Mutational analysis of a minibinder against a bacterial 8-oxo-dGTP diphosphatase

The target was a bacterial 8-oxo-dGTP diphosphatase, an enzyme that hydrolyses an oxidized nucleotide, and the starting design was an 85-residue minibinder. All structures and effects described here came from computer prediction, and none was measured in the laboratory.

Target sequence: MQKVTAGLLVREGRVLIALRKAGKHMGRKWEFPGGKIQPGESPEECLRRELAEELDIEARIGGLVGTARWSNGVVDLEILLYRAEYLSGSFTLHDHEALAWVAPGQLESYDLADSDRELARQAINALQP

Starting design: NEFFERFKEILFEFANAIDNGDSEIMLKDDGIILKIAPKRENGELILEMEAFKNGKRIEKERKKIKDKETAKEILKEFLEFVKKQ

Predicted starting complex, target first:
């Protein structure tokens, strides 16, 4: 099972989701930004690196918020959703065609990937006072 | 040119999700950046729209919206204007 990180980035009460460029994967589904953990890399190191590479931002990585599984019968993934605090950077898009900052109550209105939809529900619960 | 049709698809999904939640969206392709944000002012919902070409702002508009269909019409017109630039 391969491990993947995803970031729950919150600013001014809004959550960041991203849409990868139209390509071979994901079918134009919205996701929490993140990526595959490399050998020797902690989940926190991975997420910090991926946010820097994908979005040109610096973030402080917090606690694990939730997990989800995805499988197509050949590949099994475990997605680890971590809280991420934006520190600096411009949100430059390298691998994505869109970013949306959405109120938690609107997350499920977007065409999220199946695993990210489960993560969104966990995120909504974690963000309640 | 083909990315403008893609922008329209994405913006229509965003428009379908618009409500009082203060969402915003940024799109980027081919040196074009669009930033769209609904804002509530004096009980009215205002759609703020900005377009940048190669880092320089080429348009900024603010339009009152009543519903999702009005938002889609406004976004379509904004996109057509940007396309001509």
């Amino acid at each position: 099972m391969q491990k993947v990180t995803a970031g729950l980035l919150v600013r001014e009460g809004r959550v960041l989701i991203a849409l990868r460029k139209a390509g071979k994967h994901m079918g134009r589904k919205w996701e929490f930004p993140g990526g595959k953990i490399q050998p020797g890399e902690s989940p926190e190191e991975c997420l910090r690196r991926e946010l820097a590479e994908e979005l040109d931002i610096e973030a402080r990585i917090g606690g694990l918020v939730g997990t989800a599984r995805w499988s197509n019968g050949v590949v099994d993934l475990e997605i680890l959703l971590y809280r991420a605090e934006y520190l600096s950077g411009s949100f430059t898009l390298h691998d994505h065609e869109a970013l949306a900052w959405v109120a938690p109550g609107q997350l499920e209105s977007y065409d999220l990937a199946d695993s990210d939809r489960e993560l969104a529900r966990q995120a909504i619960n974690a963000l309640q006072p | 040119n083909e990315f403008f049709e893609r922008f329209k698809e994405i913006l229509f999904e965003f428009a379908n999700a618009i409500d009082n939640g203060d969402s915003e969206i940024m799109l980027k392709d081919d040196g074009i950046i669009l930033k769209i944000a609904p804002k509530r002012e004096n009980g009215e919902l205002i759609l703020e729209m900005e377009a940048f070409k190669n880092g320089k702002r080429i348009e900024k508009e603010r339009k009152k919206i009543k519903d999702k269909e009005t938002a889609k019409e406004i976004l379509k017109e904004f996109l057509e204007f940007v396309k001509k630039q």

The binder's first strand ran alongside a target strand, with E24, M26 and K28 making backbone hydrogen bonds to the target's W101, L99 and E97, respectively. The binder's first helix lay across the adjoining surface, where I10 rested on the target's L19, W30 and E97, and E13 met the target's W30 and Y110. Every mutation below was made in the binder, and each variant was compared with the current lead, initially the starting design.

1. The pair R6E and E24D was predicted to be strongly deleterious. No reliable complex could be modelled. In the binder's helix, R6 had formed a salt bridge with the target's E97, which a glutamate might repel, while the shorter aspartate may have covered the target's W101 less well than E24.

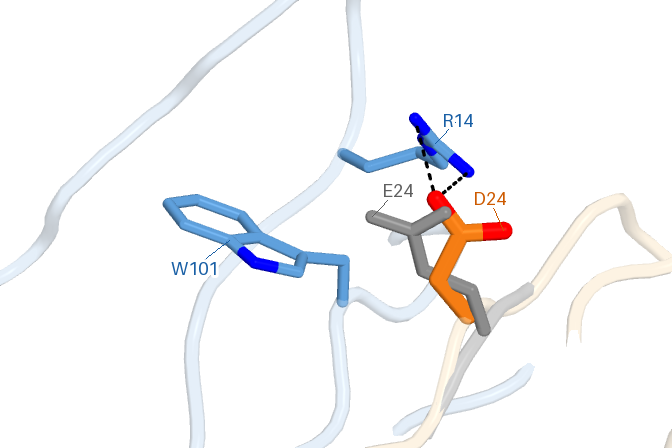
The E24D mutation near target residues R14 and W101, with the old side chain in gray, the new one in orange and the target's residues in blue. Each close-up shows one of several predicted models, with close polar atoms joined by dashes; the discussion ignores those that don't recur across predictions.

2. Combining S23A with E73R was predicted to impair binding severely. At the start of the first strand, A23 settled against the target's V102, which serine had only grazed, but the backbone of binder D22 lost its hydrogen bond to the target's R14. Position 73, in the second helix, made no lasting contact before or after. These changes did not clearly account for so large an effect.

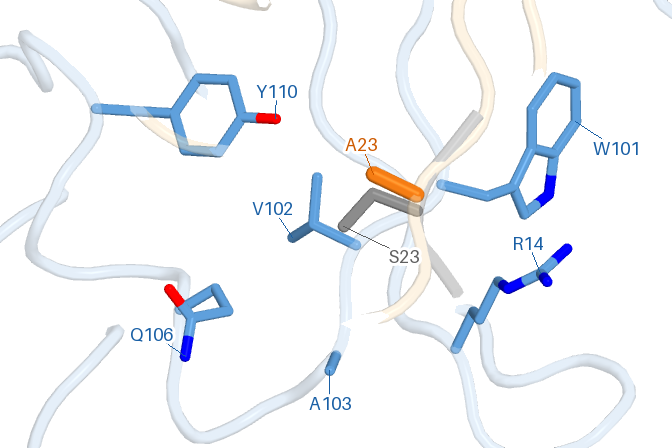
S23A among target residues R14, W101, V102 and Y110.

3. The calculation heavily disfavored A17G, E24Y and M26K together. It yielded no trustworthy pose. Binder M26 had lain against the target's L93 and L99, a hydrophobic patch ill suited to a charged lysine. Glycine could also have loosened the helix where A17 met the target's Y110, and tyrosine added bulk beside the target's W101.

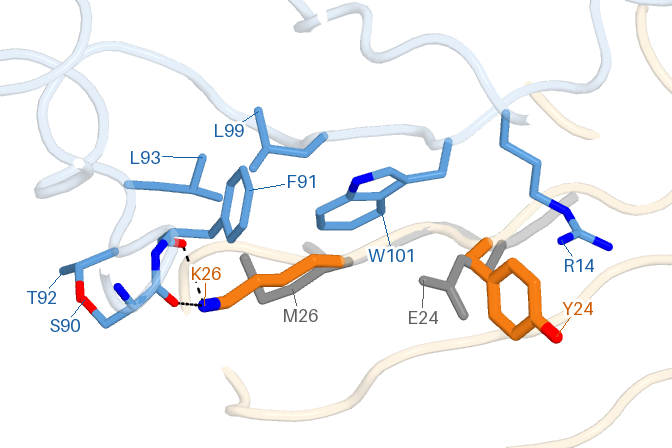
M26K and E24Y, with target residues R14, F91, L93, L99 and W101.

4. S23A, this time with D67S, was predicted to be beneficial. A23 touched the target only lightly, and loop position 67 had no persistent contact. Elsewhere, binder F14 came to rest on the target's W30, A100 and V102, while I10, E13 and A17 gave up contacts with the target's E97, D111 and Y110, respectively. Better burial of the aromatic ring may have helped, although variant 2 showed that S23A alone did not guarantee a gain. This variant became the current lead.

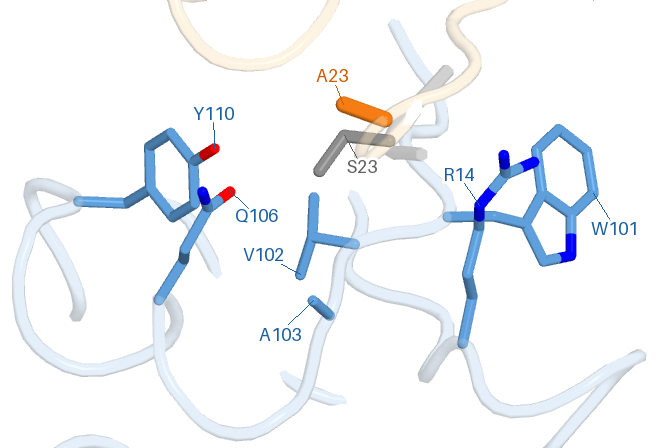
S23A beside target residues R14, W101, V102 and Y110.

5. The set G21E, A23S and T70E was predicted to be neutral. Loop residue 21 lost its backbone hydrogen bond to the target's R14, position 23 remained marginal, and position 70 stayed out of contact. The binder's helix traded the new F14 packing for its earlier contacts, suggesting that the two arrangements could serve about equally well. The current lead was retained.

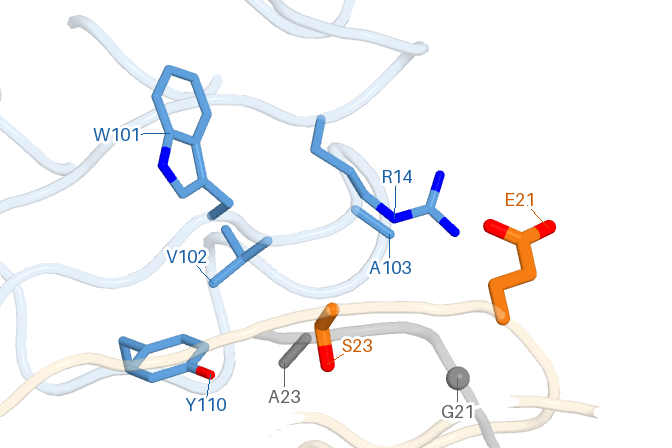
A23S and G21E near target residues R14, W101, V102 and A103.

6. A variant carrying E13D and I25M was expected to be a much weaker binder. D13 pressed against the target's Y110 and M25 reached the target's W30, where the old side chains had made only glancing contacts. Binder F14, however, left the target's W30, A100 and V102. The longer methionine may have competed with it for space.

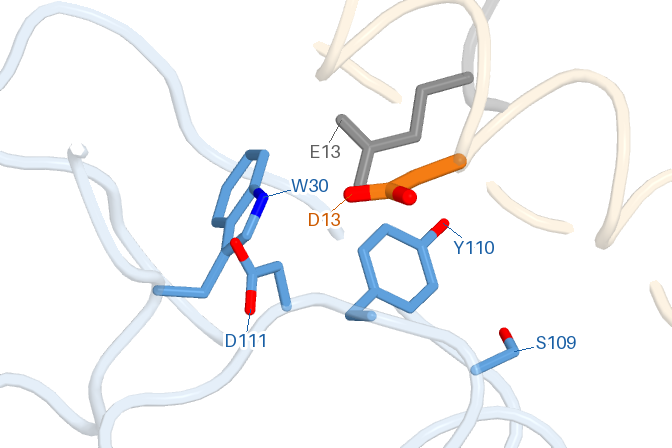
E13D with target residues W30, Y110 and D111.

7. Together, R6Q, D22S and M26Q were predicted to diminish binding sharply. The binder could not be placed with confidence. In the current lead, R6 leaned on the target's R28, and D22 hydrogen-bonded to the target's A103 backbone and to Q106. As in variant 3, a polar replacement for M26 probably suited the target's L93 and L99 poorly.

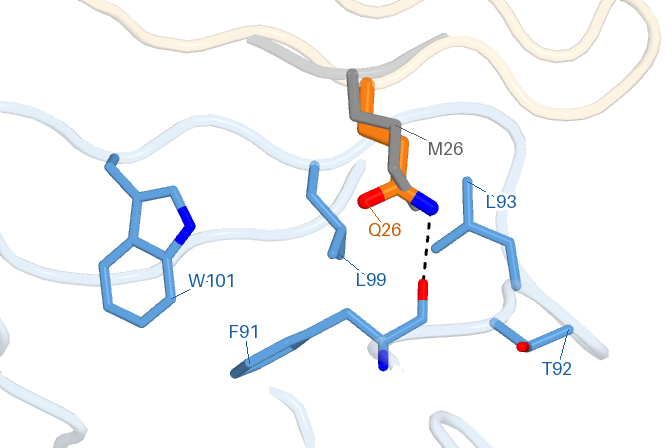
M26Q facing target residues F91, L93 and L99.

8. E13M, G21D and L27Q were strongly disfavored as a group. With no dependable pose, only the former contacts offered clues. E13 had been peripheral, G21 had bonded to the target's R14, and L27 had covered the target's A98. Glutamine may have weakened this last, nonpolar contact on the binder's strand.

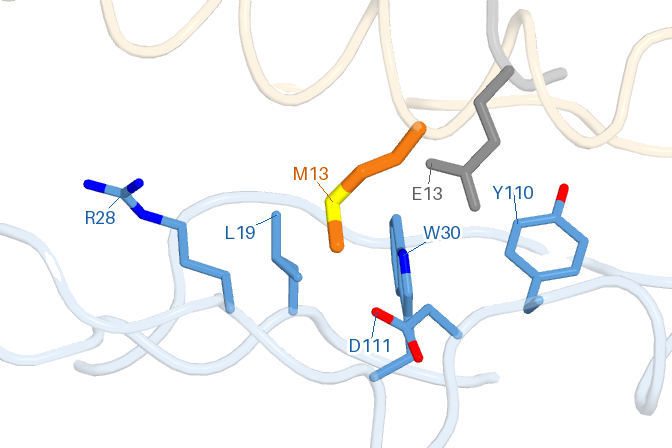
E13M near target residues R28, W30, Y110 and D111.

9. The mutations E24L and L27I were predicted to impair binding greatly. In the current lead, E24 formed salt bridges with the target's R11 and R14 as well as pairing with the target's W101. Leucine, which has no charge to offer the arginines, kept none of these interactions. I27 no longer lay on the target's A98, and binder F14 lost packing, suggesting a broad shift of the interface.

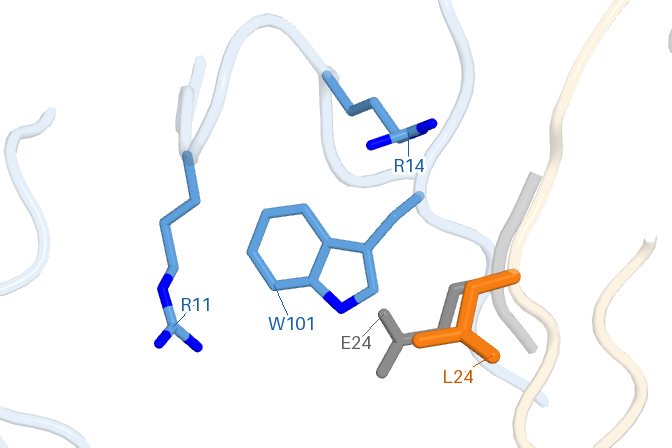
E24L beside target residues R11, R14 and W101.

10. With A17V and L27F, the design was expected to be a far weaker binder. No credible complex emerged. A17 had sat at the fringe of the target's Q106 and Y110, and L27 against the target's A98. Both replacements were larger, so crowding was a plausible cause.

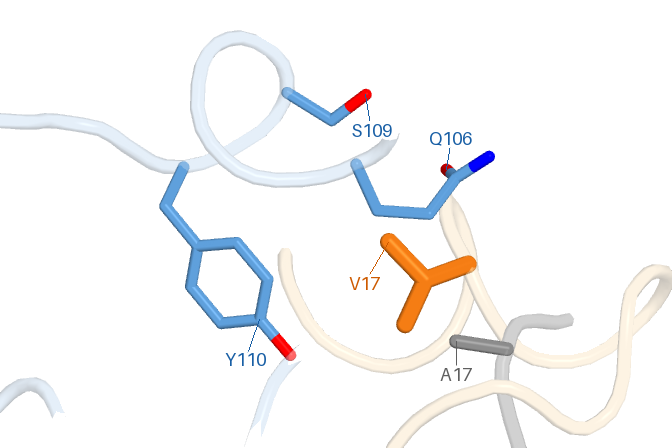
A17V near target residues Q106, S109 and Y110.

11. The combination of R6N, E9D and F14L was predicted to be highly deleterious. D9 preserved a salt bridge to the target's R28, but N6 scarcely reached that residue. L14 made no lasting contact where phenylalanine had spanned the target's W30, A100, V102 and Y110, so it was perhaps too small for this hydrophobic surface. Hydrogen bonds from binder G21, D22 and K28 also disappeared.

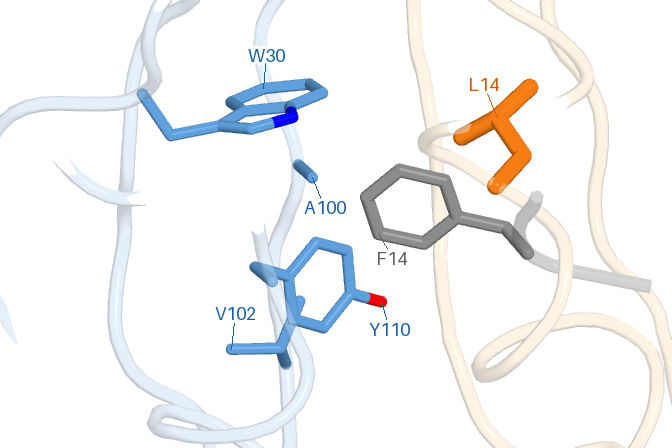
F14L with target residues W30, A100, V102 and Y110.

12. R6Y with E24D was predicted to diminish binding markedly. As in variant 1, which altered the same positions, the pose was unreliable. Aspartate retained the charge of E24 but may have been too short to reach the target's R11 and R14. The loss of binder R6, next to the target's R28, could equally have contributed.

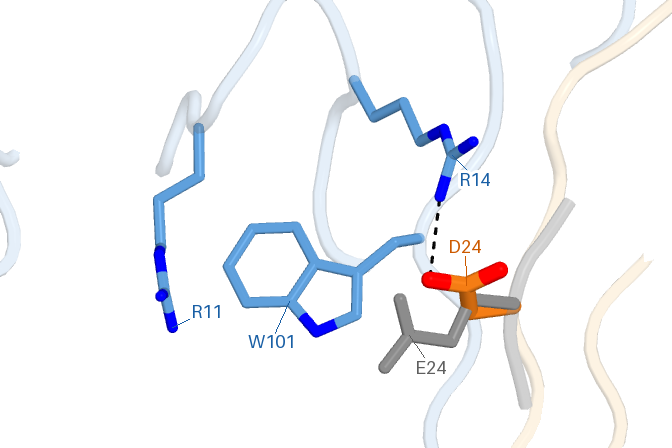
E24D with target residues R11, R14 and W101.

13. The calculation strongly disfavored R6H, A17D and E24Y. H6 hydrogen-bonded to the target's R28, and D17 lay against the target's Q106. Y24 maintained both backbone pairing and packing with the target's W101, but the salt bridges to the target's R11 and R14 vanished, along with much of binder F14's packing. Preserving the strand pairing was apparently not enough.

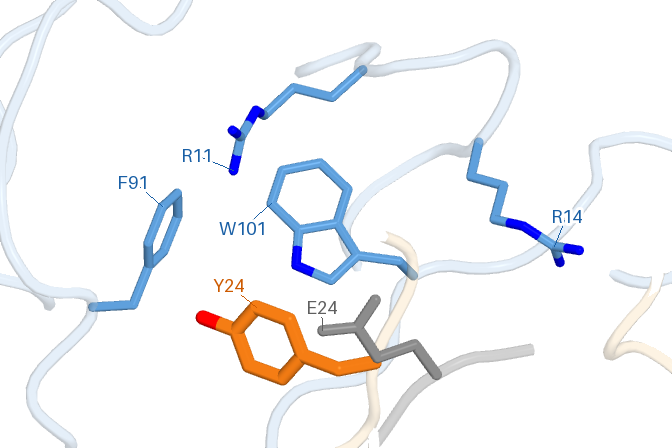
E24Y among target residues R11, R14, F91 and W101.

14. I33L and R40E were predicted to improve binding. Both lay in the binder's second strand, where neither original residue had a stable target contact. L33 now brushed the target's L93, and E40 remained out of contact, so the interface offered little explanation for the gain. Both mutations were carried forward in the new current lead.

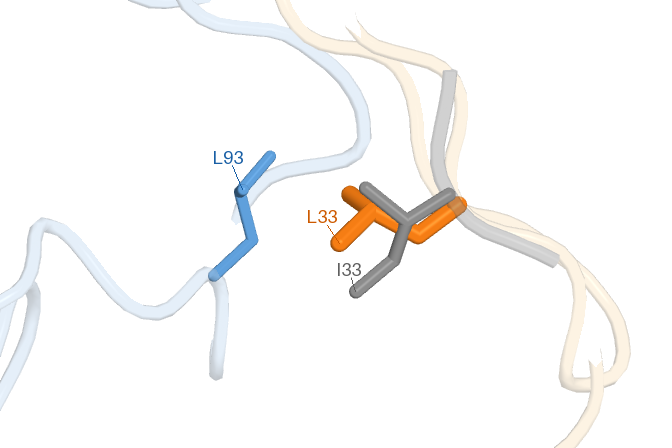
I33L near target residue L93.

15. Pairing E9A with G21H was predicted to be severely deleterious. The resulting pose was too uncertain to interpret. Helix residue E9 had no regular partner in the current lead, whereas G21 bonded through its backbone to the target's R14. Histidine may have disturbed that loop, although variant 5 had tolerated glutamate there.

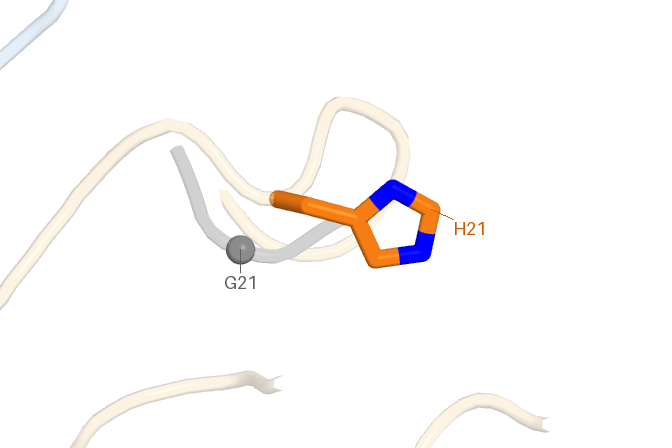
G21H, with no target residue close enough to be drawn.

16. A23G and E24I together were expected to give a much weaker binder. No convincing placement was found. Isoleucine could not reproduce the salt bridges from E24 to the target's R11 and R14, and glycine may have made the start of the pairing strand too flexible.

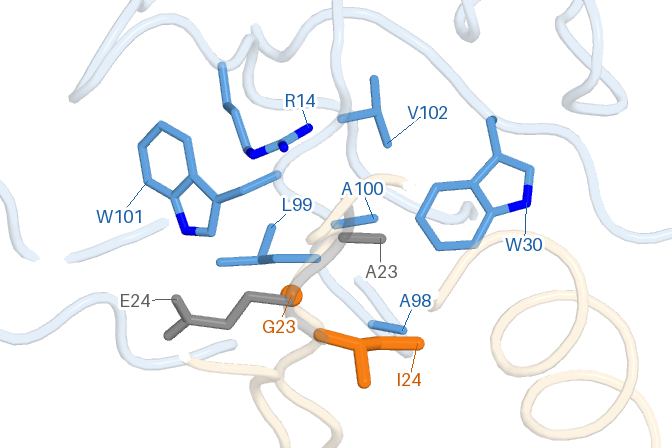
E24I and A23G near target residues R14, W30, W101 and V102.

17. F3M, E13I and D19N, all in the first helix, were predicted to boost binding. I13 packed against the target's Y110, which glutamate had only skimmed, while positions 3 and 19 had no sustained contact before or after. Binder I10 regained the target's E97, and binder D29 no longer lay close to that like-charged residue. A branched nonpolar side chain plausibly suited the tyrosine ring, though its contribution was not isolated. All three mutations entered the current lead.

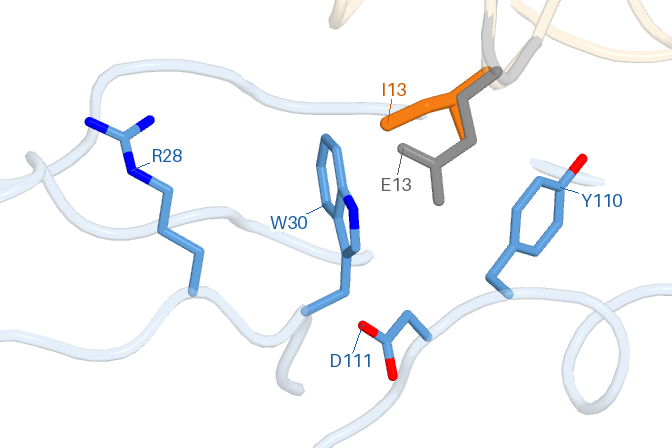
E13I with target residues R28, W30, Y110 and D111.

18. G21H with E77A was heavily disfavored by the calculation. H21 lost the backbone hydrogen bond to the target's R14, and position 77 in the second helix remained out of contact. Although binder E9 gained a salt bridge to the target's R28, I10 and F14 left the target's W30, and I13 left the target's Y110. A change in the loop may have unseated the adjoining helix.

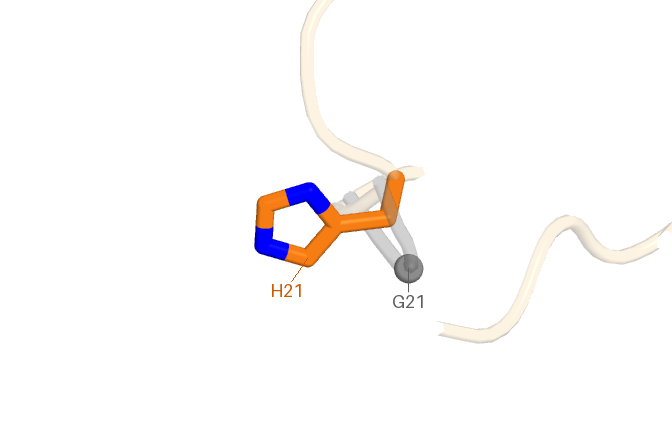
The G21H mutation, shown with no target residue within drawing range.

19. E9A and T70D were predicted to impair binding substantially. A9 only grazed the target's R28, and loop position 70 made no stable contact. Binder I10 and F14 again withdrew from the target's W30, and I10 also left the target's E97. Since neither replaced residue had held the target steadily, the cause of this shift was unclear.

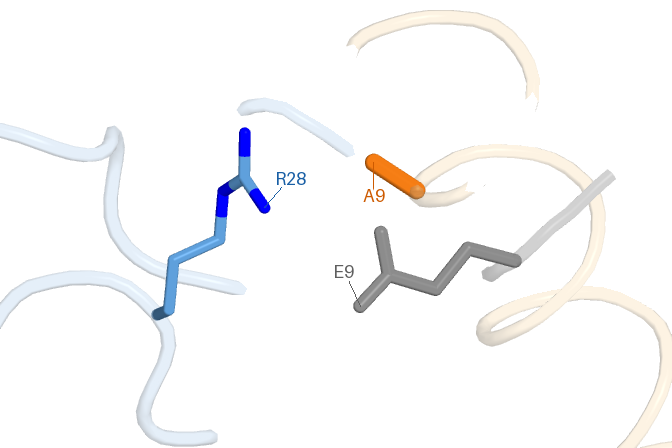
E9A beside target residue R28.

The best design overall was variant 17, which carried F3M, E13I, D19N, S23A, I33L, R40E and D67S. It was expected to be a much stronger binder than the starting design, and its interface was modelled with confidence.

Final design: NEMFERFKEILFIFANAINNGDAEIMLKDDGILLKIAPKEENGELILEMEAFKNGKRIEKERKKIKSKETAKEILKEFLEFVKKQ

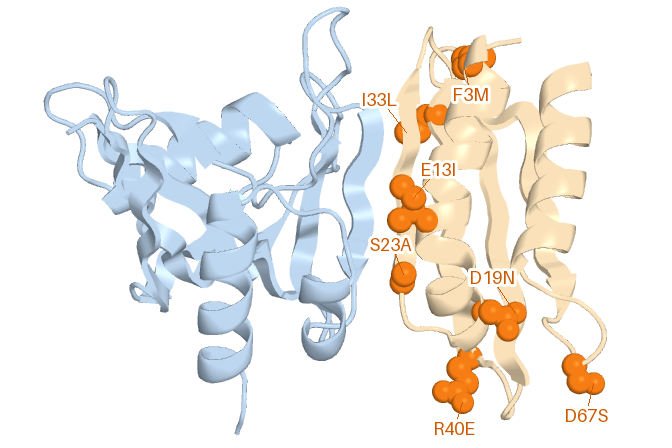
The whole final complex, with the target in pale blue, the binder in pale orange and the side chains that differ from the start as orange spheres.

For this target, the predictions favored a binder strand paired with the target's E97 to W101 segment through the backbones of E24, M26 and K28. Along that strand, they favored glutamate at 24 for the target's R11 and R14, methionine at 26 for the target's F91, L93 and L99, and leucine at 27 over the target's A98. In the helix, they favored nonpolar I10, I13 and an aromatic F14 across the target's W30 and Y110 surface, with R6 bridging to the target's E97. Between these elements, binder G21 and D22 supplied hydrogen bonds to the target's R14, A103 and Q106.

The changes to avoid, by these calculations, were a shorter or uncharged side chain at 24, a polar one at 26, leucine at 14, histidine at 21, alanine at 9, and replacement of R6, A17 or L27. Because every variant combined mutations, these preferences remained inferences about the individual positions.